The target is the HTH-type transcriptional repressor YtrA from Coriobacteriia: MPWDFADGLPIWRQIAVRIKSDVAGGRLVPGEKIASVRDLAVQAGVNPNTMQRALAQLEQEGILRTERTSGRYVTEDAAVLEVLRGQLASGIIADLYCKLRAIGMDDDQIVAAVAAWKDEG

The starting binder is a nanobody, numbered sequentially along its chain: QLQLVESGGGLVQAGGSLRLSCTASGSVAFMGWFRQGPGKEREFVAYINWDQGIKYYADSVKGRFTISRDNAKNTLYLQMNSLKSEDTAVYYCAAVISPDSARLVWGKGTRVTVSS

Structure prediction before any mutation:
Amino acid sequence: MPWDFADGLPIWRQIAVRIKSDVAGGRLVPGEKIASVRDLAVQAGVNPNTMQRALAQLEQEGILRTERTSGRYVTEDAAVLEVLRGQLASGIIADLYCKLRAIGMDDDQIVAAVAAWKDEG
Amino acid sequence: QLQLVESGGGLVQAGGSLRLSCTASGSVAFMGWFRQGPGKEREFVAYINWDQGIKYYADSVKGRFTISRDNAKNTLYLQMNSLKSEDTAVYYCAAVISPDSARLVWGKGTRVTVSS
């Protein structure tokens, strides 16, 4: 199945977020070689130019590095990876608060709900 | 170009306290502290997300170190209490300018030495 994309956000940004999540979560490990632009575009069901835009952004952000003739690799910089995890967590928390406030919860209620949450599997 | 200036390092006896400061010359999305002890790789200590004030600590410093910031002074602090010899390291301030980048800007570091 091609990757799922939401409406209202540029496809290349959603690709970038997905790859960052894979890196932070360990599905893509530090130093791992990334599939080619063409192969990734096929996997995602997107135009190669859109995939190239996303990969270029990840290089600019320091998540990927290019080896001149070998391809692109996940960074081995542990400090960059730690910052990435914090950035992604902060985004998830912001979205959580936004959604819970929209259904009428105040901040004290949100904190209490999160603290009481148990993963039931 | 973002500049990070650390201060507050020094020599302290075990069980003592120090407060590190880091002032940023411009806007940041993330700021934190890393440290490198003798013969060790650089390791994470603590960081704070700019927009939400969410704080994260390495397990080795939880309960002893407190990260904070003063928005008006654009300054990050690390209050280090109950210091141990294992805390001896060069402490580096690090920042990310934009939420769209994980590229770190590093300070020059400030040395903390904890003696017995």

Every structure and change in binding described here is predicted, not measured.

Against the starting design, our first template, the Ala102Lys variant loses on predicted affinity. A small methyl group becomes a long, positively charged side chain. Neither version can be placed reliably on the target, so contacts cannot explain the loss. Ala102 stays.

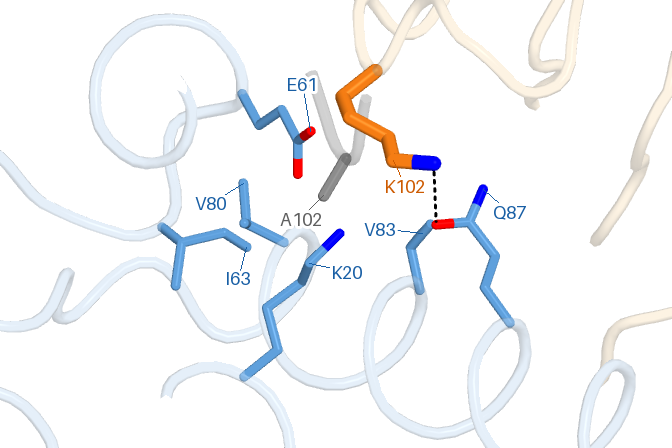
Ala102Lys, with the old side chain in gray, the new one in orange, and target residues including Glu61, Ile63 and Gln87 in blue. Only one of the repeated predictions is pictured each time, with dashes for its possible hydrogen bonds; the discussion ignores those that don't recur across predictions.

If Ser101Tyr is introduced into the binder, binding is expected to weaken. The binding arrangement is again uncertain before and after, leaving no way to say what the added ring meets. The template keeps Ser101.

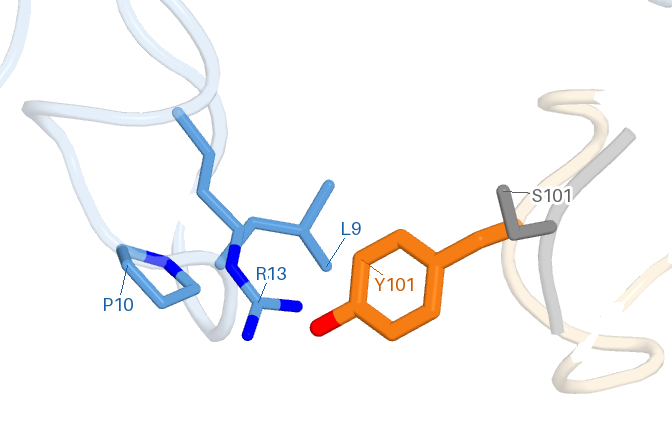
Ser101Tyr near target Leu9, Pro10 and Arg13, with the old binder laid onto the new pose.

Introducing Tyr47Met raises predicted binding. The binder now has a well-defined position, with Met47 resting against target Val83. A flexible, nonpolar side chain probably fits this spot on the helix more easily than a rigid phenol ring. This variant becomes the template.

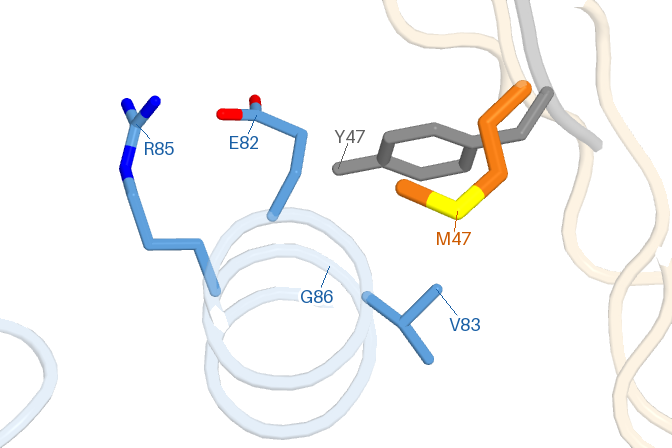
Tyr47Met beside target Glu82, Val83, Arg85 and Gly86.

Where Ser101Val is made, the binder's computed affinity drops sharply. In the template, the backbone of Ser101 hydrogen-bonds to target Gln87, whereas the variant has no dependable placement. Valine has the same backbone groups, so its branched side chain may be crowding or reshaping the binder's loop. Serine stays.

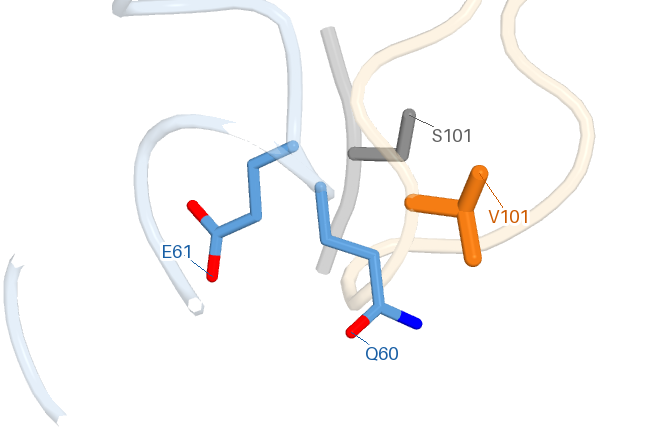
Ser101Val laid onto the template's pose, near target Gln60 and Glu61.

With Asp100Tyr, modelled binding comes out far weaker than for the template. Binder Asp100 only grazes target Glu61, yet with tyrosine the whole arrangement becomes uncertain. So light a contact does not explain the loss, though the loop may have trouble accommodating a large ring. The mutation is dropped.

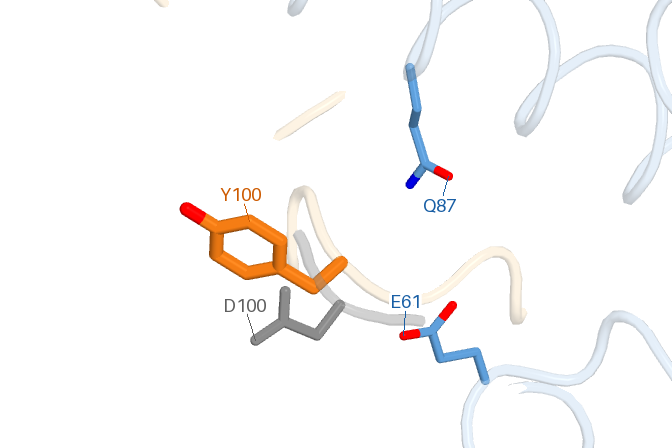
Asp100Tyr with target Glu61 and Gln87.

Consider Val96His. It badly hurts predicted binding. Binder Val96 makes a hydrophobic contact with target Val83, and with histidine no clear binding mode remains. A larger, more polar ring seems ill suited to this nonpolar spot, and the template is unchanged.

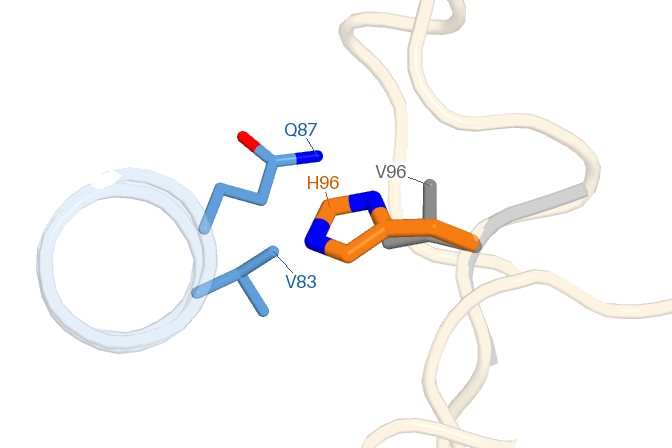
Val96His laid onto the template's pose, near target Val83 and Gln87.

Against the template, the Ser101Arg variant loses heavily on computed affinity. The arrangement that lets the binder's backbone bond to target Gln87 is no longer reliably found. Aromatic, branched and charged replacements have now all done worse, which suggests that serine's small size or its hydroxyl matters. It is retained.

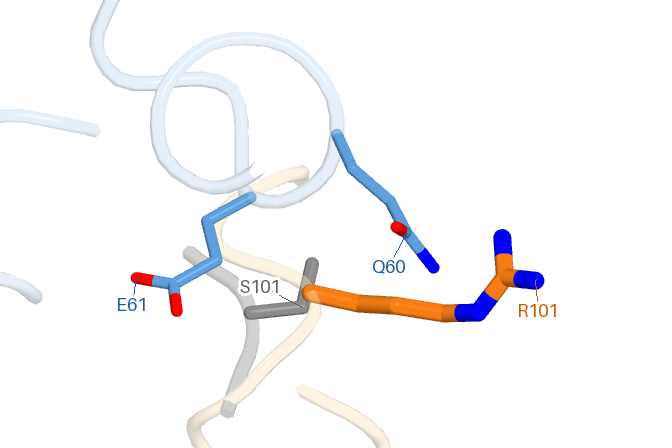
Ser101Arg laid onto the template's pose, beside target Gln60 and Glu61.

If Met47His is introduced, binding is predicted to weaken greatly. Methionine lies against target Val83, while the histidine variant cannot be positioned with confidence. The likely cause is that a short, polar ring cannot reproduce that pliable hydrophobic contact. Met47 stays.

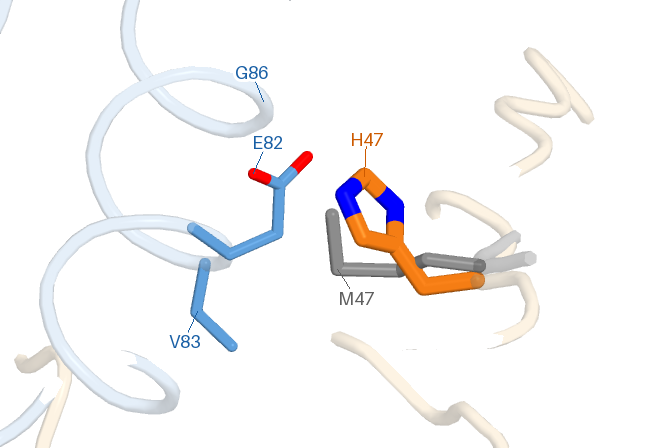
Met47His with target Glu82, Val83 and Gly86.

Introducing Tyr56Phe raises predicted binding by a large margin. Binder Tyr56 sits against target Gly86 and Ala89 and hydrogen-bonds to the target's Ser90 side chain and to the backbone of Gly86 and Ser90. Phenylalanine keeps the packing and gives up those bonds. Elsewhere, binder Phe34 gains contact with target Glu82, while the bonds from binder Asn49 to target Ser90 and from the binder's Pro99 backbone to target Gln87 disappear.

This step shows why counting hydrogen bonds can mislead. A buried hydroxyl must shed its water, and its new bonds may not repay that cost. A plain ring may also sit more comfortably on the flat patch that glycine and alanine leave on a helix. The variant becomes the template.

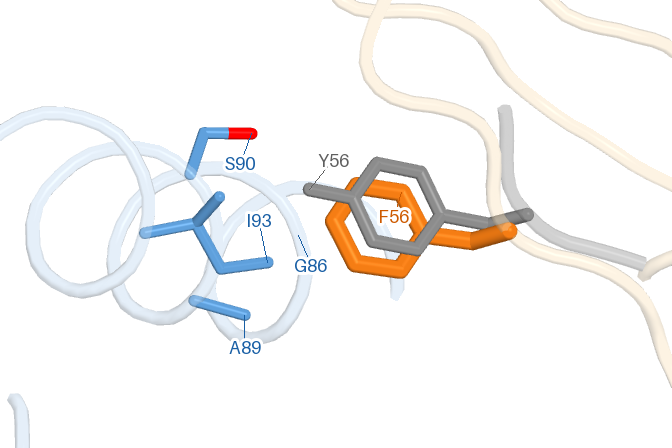
Tyr56Phe beside target Gly86, Ala89, Ser90 and Ile93.

Where Val96Tyr is made, modelled affinity falls steeply. Valine touches target Val83, but tyrosine leaves the binder without a trustworthy placement. Together with the histidine result, this suggests too little room for a ring. Val96 remains.

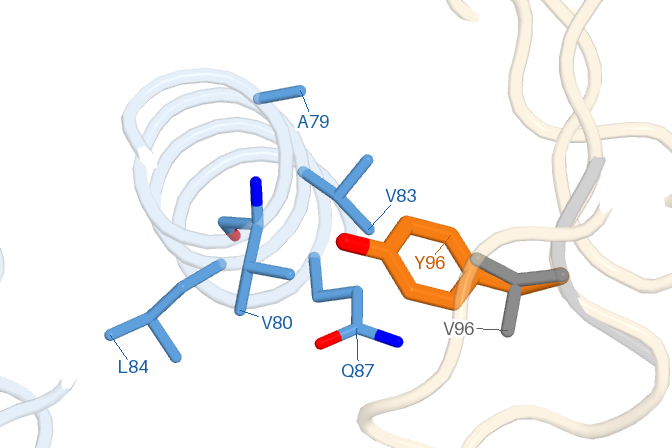
Val96Tyr laid onto the template's pose, among target residues including Val80, Val83 and Leu84.

With Met47Phe, computed binding comes out weaker than for the template. Both side chains contact target Glu82 and Val83, but binder Phe34 loses its contact with Glu82. Hydrophobicity alone appears insufficient: methionine has outperformed three different rings, perhaps because it can bend to fit. It is kept.

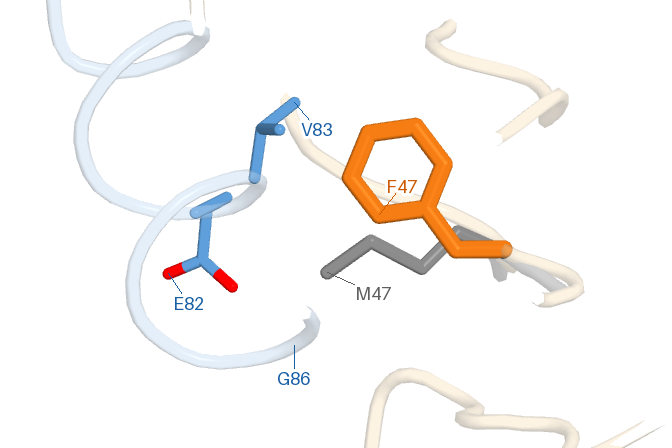
Met47Phe near target Glu82, Val83 and Gly86.

Now take Arg103Lys. It hardly changes predicted binding. Arginine hydrogen-bonds to the backbone of target Glu59 and Gln60 and leans on target Gly62. Lysine keeps the Gln60 bond and the Gly62 contact and also touches target Glu61, while the binder's Pro99 backbone regains its bond to target Gln87. Either long, positive side chain seems to suit the carbonyls at the end of this helix. The template keeps arginine.

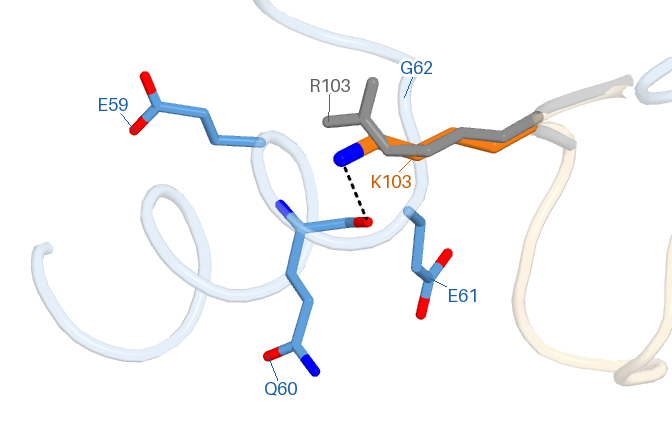
Arg103Lys with target Glu59, Gln60, Glu61 and Gly62.

Against the template, the Asp100Arg variant loses on predicted affinity. Binder Asp100 lies near the similarly charged target Glu61, but arginine ends up near target Arg13, apparently trading one repulsion for another. Binder Phe34 and Met47 also lose contact with target Glu82, although binder Pro99 gains a backbone bond to target Gln87. Asp100 stays.

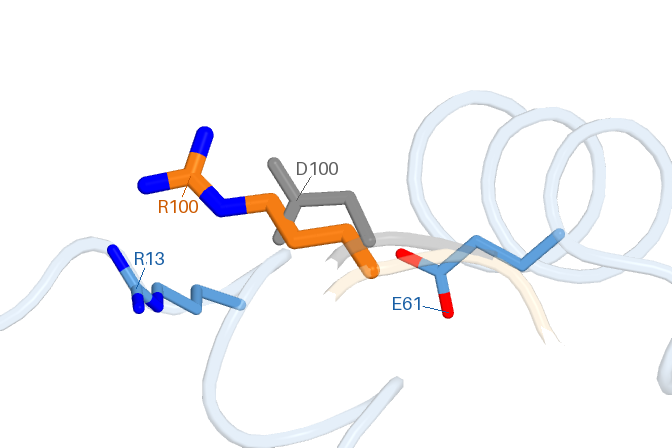
Asp100Arg with target Arg13 and Glu61.

If Asn49Asp is introduced, binding is expected to improve. Asparagine simply rests against target Ser90, whereas aspartate also hydrogen-bonds to it, plausibly because a carboxylate is a stronger acceptor of nearly the same shape. Binder Phe30 now reaches target Ser90 and binder Phe56 reaches target Ile93, while the binder's Phe34 and Val96 let go of target Glu82 and Val83, respectively. This step supplies the new template.

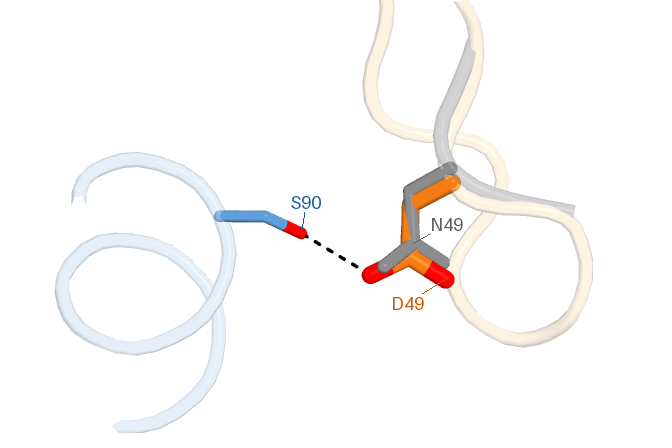
Asn49Asp beside target Ser90.

Introducing Asp49Ala lowers computed binding. Alanine cannot make the side-chain hydrogen bond and only brushes target Ser90. The contacts just gained by binder Phe30 and Phe56 vanish, and binder Val96 returns to target Val83. This reversal supports the idea that the aspartate helps seat the neighbouring rings, and Asp49 is retained.

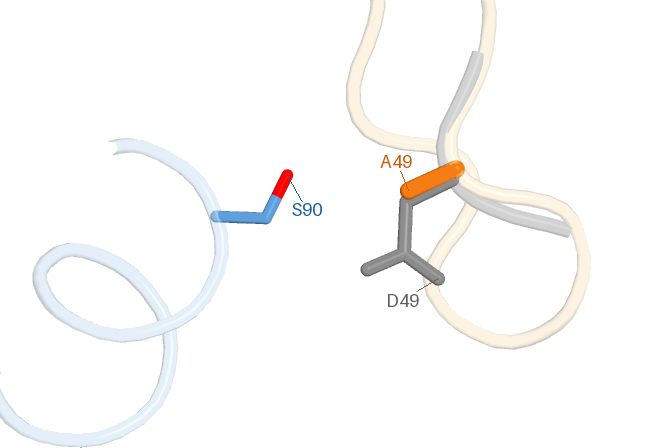
Asp49Ala beside target Ser90.

Where Ile97Glu is made, predicted affinity is roughly preserved. Neither residue touches the target consistently, though contacts shift elsewhere. Binder Phe34 picks up target Glu82 and Val83, and binder Met47 picks up target Gly86. The backbone bonds from binder Ser101 to target Gln87 and from binder Ala102 to target Glu61 are lost. These changes may offset one another, and Ile97 stays.

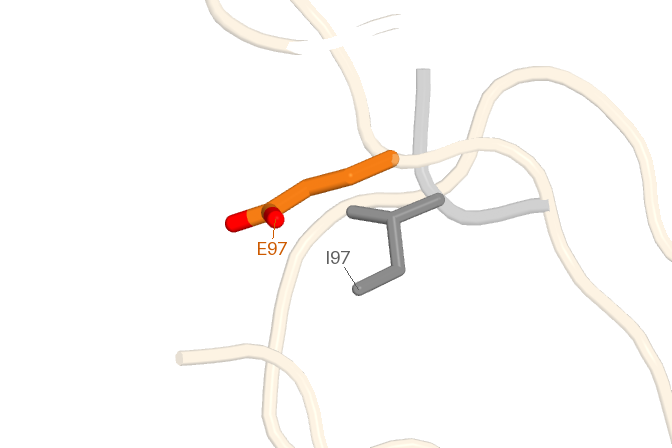
Ile97Glu, with no target residue close enough to be drawn.

The best design carries Tyr47Met, Asn49Asp and Tyr56Phe, and is predicted to bind far better than the start, with a confidently modelled interface: QLQLVESGGGLVQAGGSLRLSCTASGSVAFMGWFRQGPGKEREFVAMIDWDQGIKFYADSVKGRFTISRDNAKNTLYLQMNSLKSEDTAVYYCAAVISPDSARLVWGKGTRVTVSS

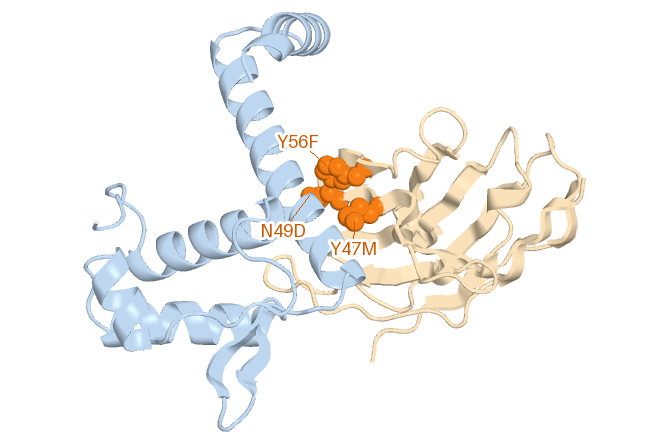
The final complex, with the target in pale blue, the binder in pale orange and the side chains that differ from the start as orange spheres.

The predictions favor a binder that covers the target's helical stretch from Ala79 to Ala94 with mostly nonpolar side chains. They prefer a flexible methionine at binder position 47, against target Glu82 and Val83, and a phenylalanine at 56, over target Gly86, Ala89, Ser90 and Ile93. At 49 they prefer an aspartate that accepts a hydrogen bond from target Ser90. Binder Phe30, Phe34, Phe44, Gln52, Ile54, Leu104 and Trp106 complete this surface, though no step tests them.

The binder's loop adds backbone bonds from Ser101 to target Gln87 and from Ala102 to target Glu61, and small residues are favored at both positions. Arginine or lysine serves at 103, bonding to the target backbone around Gln60, and position 97 tolerates glutamate. The predictions argue against rings at binder positions 47 and 96, a hydroxyl on the ring at 56, alanine at 49, larger residues at 101 and 102, and tyrosine or arginine at 100, even though Asp100 sits near a like charge.